How does a small helical protein grip a surface that mixes oily patches with exposed charge? This site, on a DUF6194 domain-containing protein from Actinomycetes, presents aromatic rings and prolines alongside arginines, a lysine and some acidic groups. A binder has to cover the nonpolar parts while compensating any polar group it deprives of water. All structures and changes in binding described here come from computation, with no laboratory measurement.

Target sequence: MTLDDIVNLVGSFEGTVALRPQEGDGTPELAWGDVFFYYSPDGTIPTTVQPFATIVTKNYPGDELSQLDRPDAFRVNVVAGKQEFEQLLGVPAREAANAVQADTDDTLAAHPQYGPAGWMSVVNPSSHTESQVGQLLGSAYAVAKGRYERRQL

Starting binder sequence: MIFVILLFKILRSPNPDEKFKEFLDAFLKELKEDGGDDIWSPEDLEQIRKIMKGTFKVLKEEYEKKKKQ

The binder has 69 residues and three helices. Its N-terminus and first helix lie against target residues including Phe36, Tyr60 and Tyr114. The second helix faces the target's Arg147, Arg150 and Arg151, the following loop meets Lys82, and the third helix crosses Pro116. Each mutant is made from the current lead and compared with it, beginning with this design.

What happens with Phe8→Leu/Asp38→Glu/Gln47→Asn? In the first helix, Phe8 touches target Pro28. Loop residue Asp38 hydrogen-bonds to the target backbone at Lys82 and Gln83, and Gln47, in the third helix, does so at Arg94.

Result: The mutant is expected to reduce affinity greatly. Leu8 still meets Pro28, but Glu38 loses the backbone bonds and Asn47 has no stable partner. The missing polar contacts may contribute, though no single substitution can be blamed.

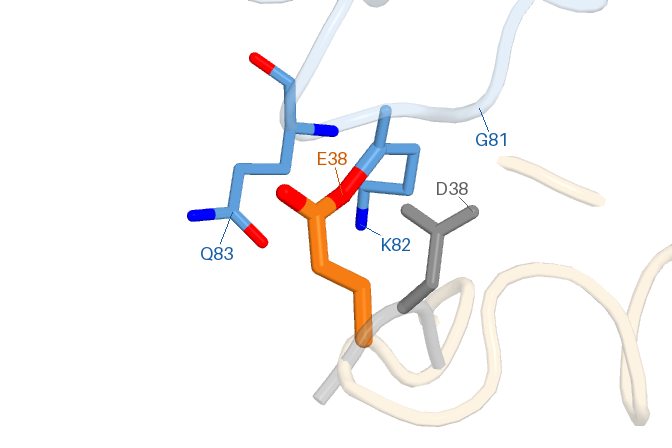
Asp38→Glu near target Gly81, Lys82 and Gln83, with the old side chain gray, the new one orange and target residues blue. In every panel, a dashed line is a polar contact in that particular model; a bond that most other predictions lack is treated as absent in the text.

What does Asp38→Leu do alone, putting a hydrocarbon of similar size where the acid meets target Gly81, Lys82 and Gln83?

Result: It is predicted to be harmful. Leu38 touches only Gly81. Its side chain can neither accept hydrogen bonds nor complement the nearby lysine's charge, so it probably suits this polar spot poorly.

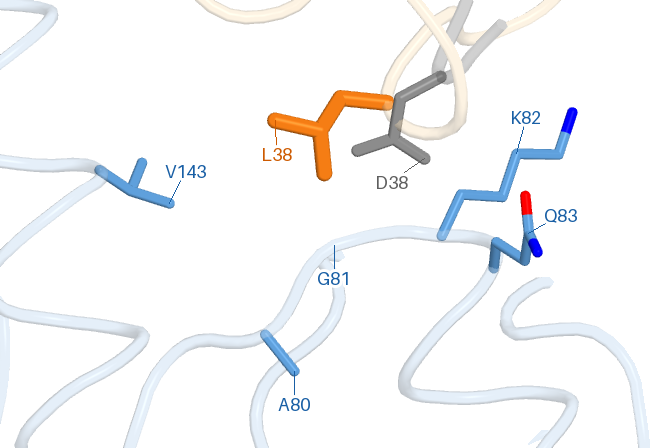
Asp38→Leu beside target Gly81, Lys82 and Gln83.

How does Gln47→Met fare? The glutamine rests against target Arg94 and Pro116 while bonding to the Arg94 backbone.

Result: The change is predicted to be neutral, and the lead stays. Met47 keeps both packing partners without the hydrogen bond, which suggests that this bond is dispensable. Binder Asp34 also loses its salt bridge to target Arg147, at no evident net cost.

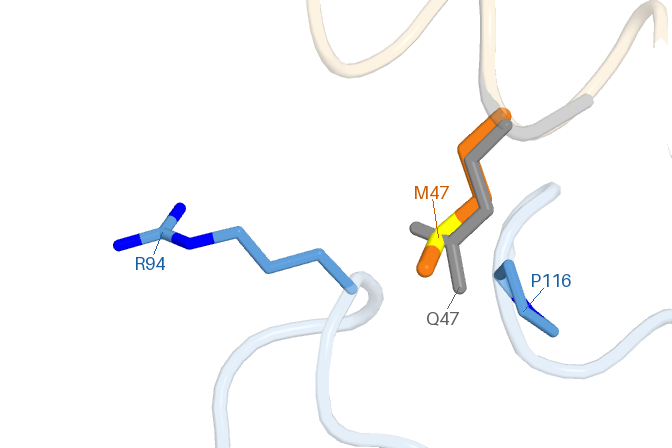
Gln47→Met with target Arg94 and Pro116.

What follows from Ile2→Arg, near the N-terminus, where isoleucine sits among target Pro51, Tyr114 and Trp119?

Result: The calculation disfavors it. Arg2 keeps Pro51 and Trp119 and reaches target Thr54 and Val79, but leaves Tyr114, while binder Leu6 and Asp34 also lose contacts. A charge is probably costly to bury in these largely nonpolar surroundings.

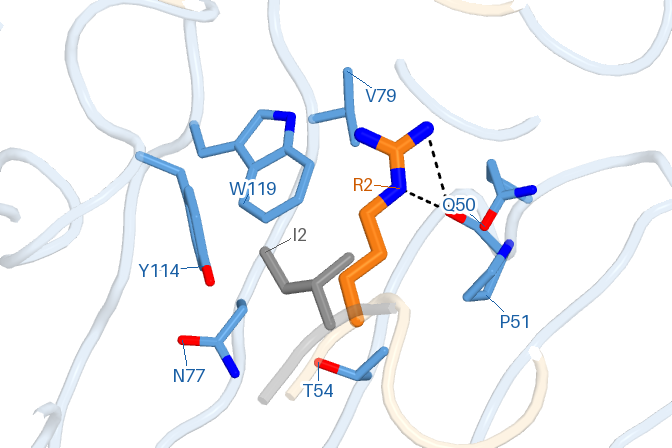
Ile2→Arg among target Pro51, Thr54, Val79, Tyr114 and Trp119.

What about Phe8→His/Arg12→Ile/Asp38→Glu? Phe8 lies on target Pro28, Arg12 bonds to the backbone of target Gly26, and Asp38 to that of Lys82 and Gln83.

Result: Together they are predicted to be harmless, with no gain to carry forward. His8 stays on Pro28, Ile12 has no lasting contact, and Glu38 this time keeps the bond to Lys82. Glutamate can evidently be accommodated here, so it is unlikely to explain the first mutant's result by itself.

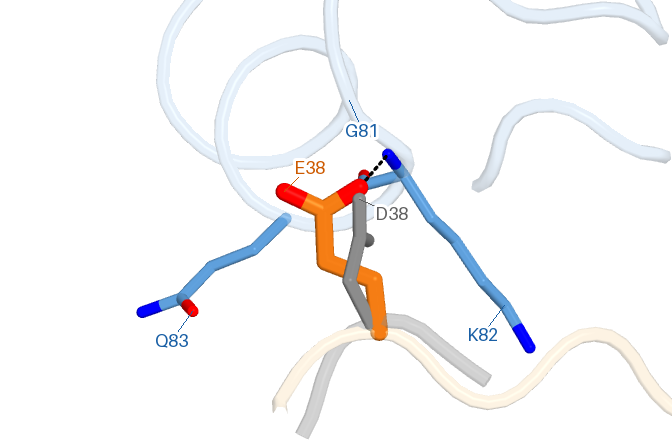
Asp38→Glu alongside target Gly81, Lys82 and Gln83.

How does the interface respond to Val4→Phe/Glu30→Asp/Asp44→Asn, one substitution in each helix? Val4 nestles against target Phe36 and Tyr60, Glu30 pairs with target Arg151, and Asp44 with target Lys82.

Result: This combination is predicted to be strongly deleterious. Phe4 keeps Tyr60 but trades Phe36 for target Pro28, Leu30 and Ala31. The salt bridges disappear as Asp30 disengages and Asn44 turns to target Arg94 and the Pro116 backbone. Either an oversized ring or lost charge pairing could be responsible.

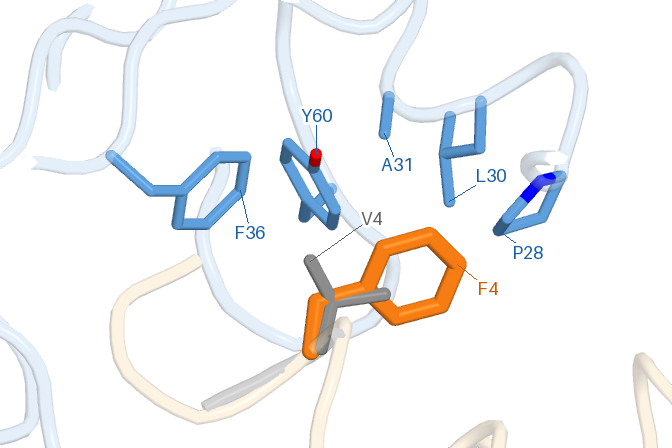
Val4→Phe amid target Pro28, Leu30, Ala31, Phe36 and Tyr60.

What is the effect of Ile39→Val, at a loop residue whose backbone hydrogen-bonds to target Lys82?

Result: Affinity is expected to stay about the same, and isoleucine is retained. Val39 makes the same bond, as seems reasonable for a contact that uses the main chain.

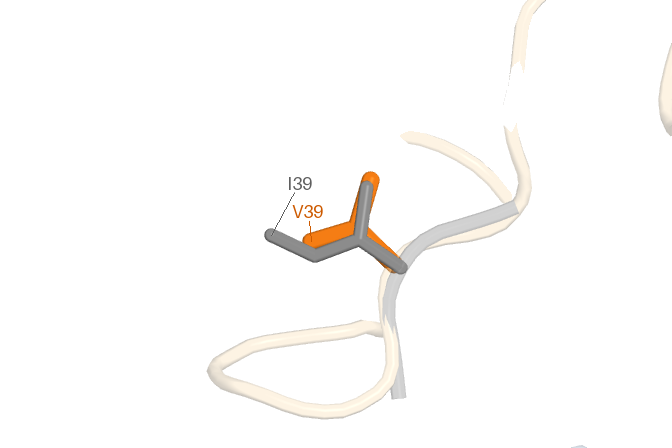
Ile39→Val, with no target residue near enough to be drawn.

What comes of Ile5→Trp, where the first helix meets target Leu19, Thr27, Pro28 and Phe36?

Result: Tryptophan is expected to reduce affinity. It keeps Leu19 and Thr27 and reaches target Ile45, but gives up Pro28 and Phe36. Binder Phe3 and Leu6 lose packing too, suggesting that the large indole disturbs the seating of the helix.

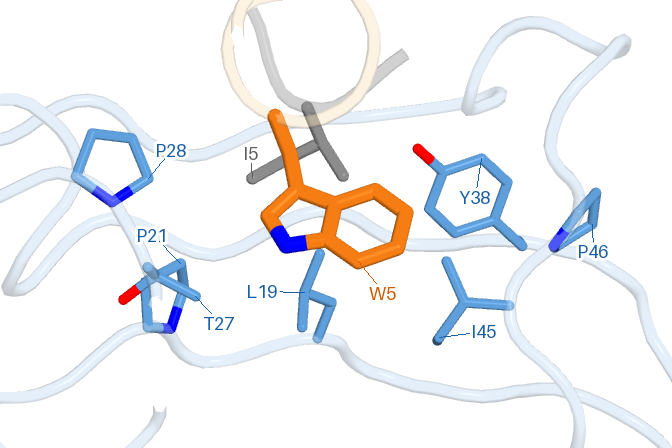
Ile5→Trp near target Leu19, Thr27, Pro28 and Ile45.

How does Phe3→Ile/Glu30→Asp/Asp34→Glu compare with the current lead? Phe3 touches target Gln50 and Tyr114. Both acids lie against target Arg147, with Glu30 bridging to Arg151 and Asp34 to Arg147 and Arg150.

Result: The mutant is disfavored by the calculation. Ile3 loses Tyr114, and both acids leave Arg147, although Asp30 still pairs with Arg151 and Glu34 with Arg150. Since net charge is unchanged, side-chain shape and reach are the likely issue.

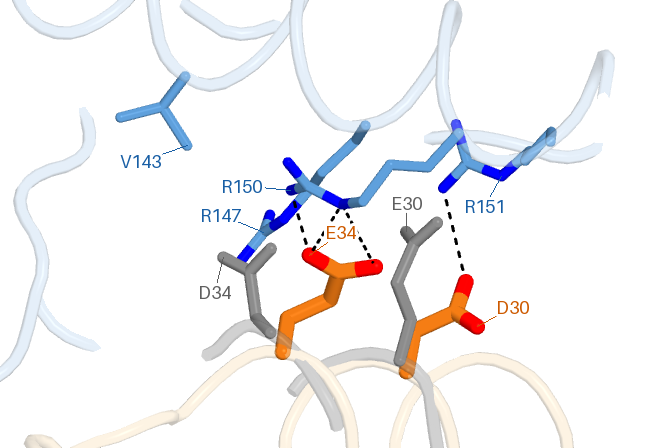
Asp34→Glu and Glu30→Asp facing target Arg147, Arg150 and Arg151.

What if the substitutions are Phe3→Met/Val4→Leu/Ile51→Tyr? Phe3 contacts target Gln50 and Tyr114, Val4 meets Phe36 and Tyr60, and Ile51, in the third helix, covers Tyr114 and Pro116.

Result: They are predicted to be very harmful. Met3 retains its partners, Leu4 adds target Leu30 and Ala31, and Tyr51 keeps only Pro116. Extra bulk at positions 4 and 51 may fit poorly, but the contacts do not fully explain so large an effect.

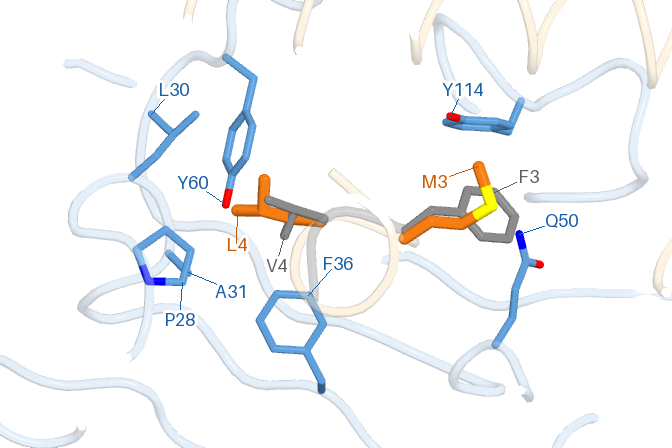
Val4→Leu and Phe3→Met with target Leu30, Ala31, Phe36, Gln50, Tyr60 and Tyr114.

What does Met1→Ser do at the binder's tip, where methionine leans on target Tyr60?

Result: It is expected to enhance affinity, and this mutant becomes the current lead. Ser1 keeps Tyr60 and adds a hydrogen bond to target Asp63. A small polar residue plausibly suits a spot bordered by an acid.

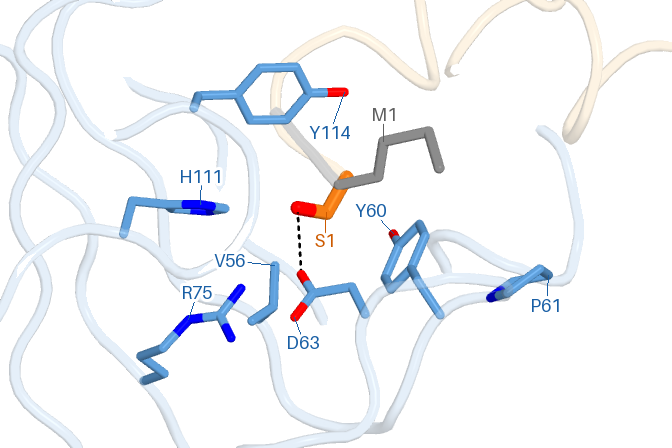
Met1→Ser near target Tyr60, Pro61 and Asp63.

With Ser1 in place, what happens with Phe27→Tyr/Glu30→Asp/Lys66→Glu? In the second helix, Phe27 touches target Gln50, and Glu30 engages Arg147 and Arg151. Late in the third, Lys66 forms a salt bridge with target Glu29.

Result: The set is predicted to be beneficial, and all three substitutions enter the current lead. Tyr27 stays on Gln50. Asp30 pairs with both Arg150 and Arg151 and bonds to Arg150 through its backbone, while binder Glu33 also joins that arginine. Glu66 rests on target Pro28 and bonds to the Glu29 backbone. Fuller engagement of the arginines may outweigh losses elsewhere, such as the bond from binder Gln47 to target Arg94. Still, Asp30 also appears in two disfavored mutants and cannot take the credit alone.

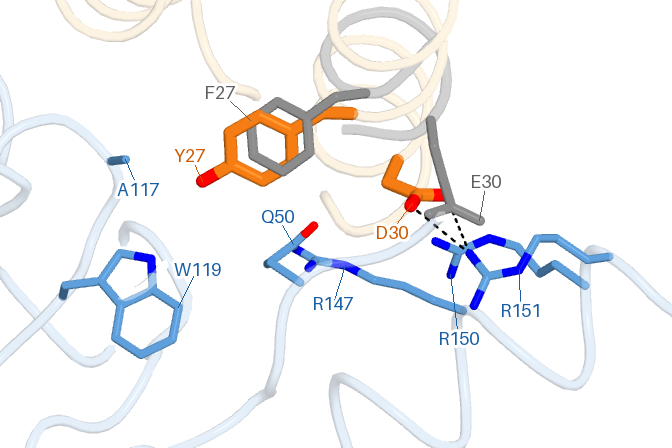
Glu30→Asp and Phe27→Tyr with target Gln50, Arg147, Arg150 and Arg151.

How does Val58→Ile fare, lengthening a third-helix side chain that now only grazes target Pro61?

Result: The calculation shows no real preference, so valine stays. Ile58 settles against Pro61, but that contact apparently adds little.

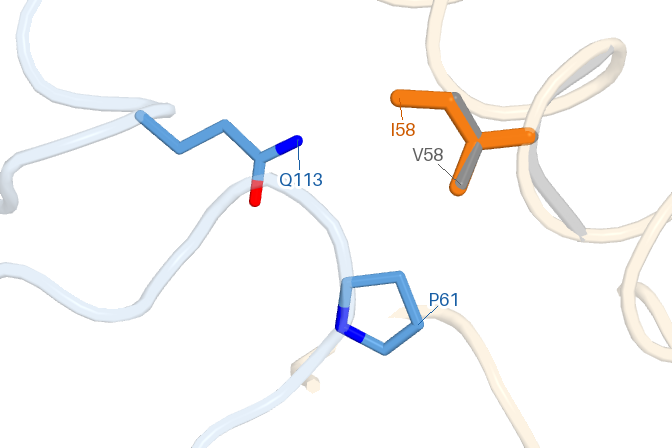
Val58→Ile beside target Pro61 and Gln113.

What follows from Asp34→Glu/Glu62→Asn/Glu66→Asp? Asp34 pairs with target Arg147 and Arg150, while in the third helix Glu62 touches target Pro61 and Glu66 meets Pro28 and the Glu29 backbone.

Result: The calculation strongly disfavors this mutant. Glu34 preserves the salt bridges, though binder Asp30 loses its backbone bond to Arg150. Asn62 hardly reaches Pro61, and Asp66 has no persistent contact. The shorter side chains may release this end of the third helix, although Glu34 could contribute as well.

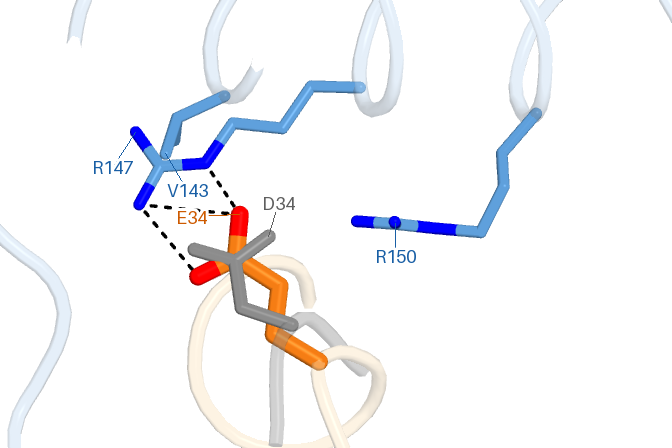
Asp34→Glu next to target Val143, Arg147 and Arg150.

What about Ser1→Tyr? In the current lead, serine touches target Tyr60, though its bond to Asp63 no longer appears.

Result: Tyrosine is predicted to be deleterious. It keeps Tyr60, reaches target Leu30 and bonds to the Pro61 backbone, yet binder Val4 loses Tyr60 and binder Glu62 loses Pro61. The ring seems to gain its contacts at its neighbors' expense.

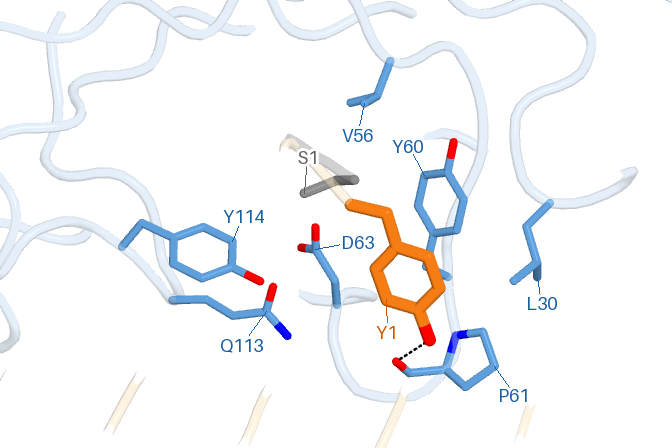
Ser1→Tyr among target Leu30, Tyr60, Pro61 and Asp63.

What is the effect of Ile2→Val/Glu33→Leu/Asp38→Glu? Ile2 now meets target His111, Tyr114 and Trp119, Glu33 pairs with target Arg150, and Asp38 touches Lys82 and bonds to the Gln83 backbone.

Result: The mutant is predicted to be neutral and is not kept. Val2 holds Tyr114 and Trp119, exchanging His111 for target Gln50. Leu33 touches Arg150 without a salt bridge, and Glu38 has no stable contact. The earlier penalty for Leu38 may therefore reflect lost charge or polarity more than any particular bond.

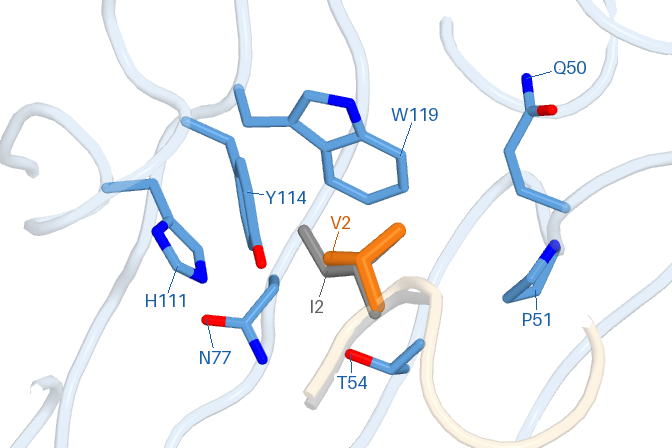
Ile2→Val with target Gln50, His111, Tyr114 and Trp119.

What does Ile48→Val do where the third helix covers target Pro116 and Ala117?

Result: It is predicted to be harmless, and the lead is unchanged. Val48 retains only Ala117, while binder Tyr27 gains a hydrogen bond to target Trp119. These changes may offset each other, or each may matter little.

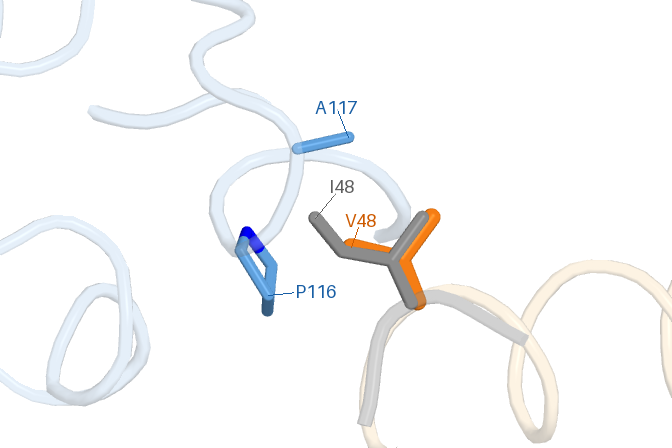
Ile48→Val beside target Pro116 and Ala117.

The best design overall carries Met1→Ser/Phe27→Tyr/Glu30→Asp/Lys66→Glu. The calculation favors it greatly over the start, and its interface is predicted with confidence.

Final binder sequence: SIFVILLFKILRSPNPDEKFKEFLDAYLKDLKEDGGDDIWSPEDLEQIRKIMKGTFKVLKEEYEKEKKQ

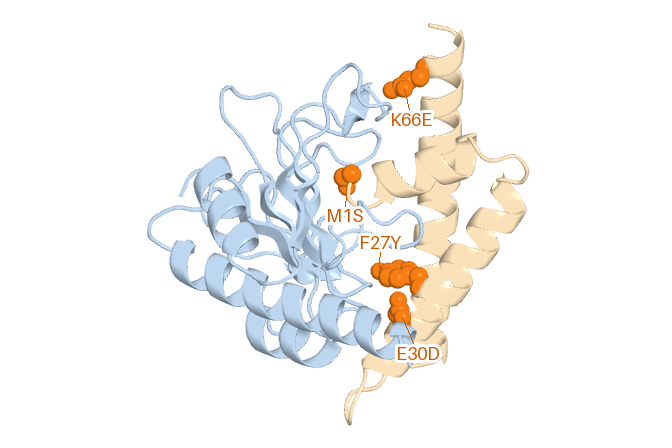
The final complex, with the target pale blue, the binder pale orange and side chains that differ from the start as orange spheres.

What, then, does this target want? The predictions favor modestly sized nonpolar side chains at the binder's N-terminal end: isoleucine or valine at position 2 against target Tyr114 and Trp119, Val4 against Phe36 and Tyr60, and Ile5 against Leu19 and Phe36, preceded by a small polar Ser1. They disfavor arginine at position 2 and large rings at 1 and 5. Enlarging Val4 or replacing Phe3 or Ile51, which both cover target Tyr114, also looks risky, though that evidence comes only from combined substitutions.

Around this packing, the predictions favor acids of suitable reach: binder Asp30 and Asp34 at the target's arginine cluster, Asp44 at Lys82, and Glu66 at the Glu29 backbone, again judged from combinations. Binder position 38 is better left acidic than changed to leucine, while positions 39, 47, 48 and 58 each tolerate a similarly sized replacement. Throughout, the predictions argue against added bulk that wins new contacts by dislodging those of its neighbors.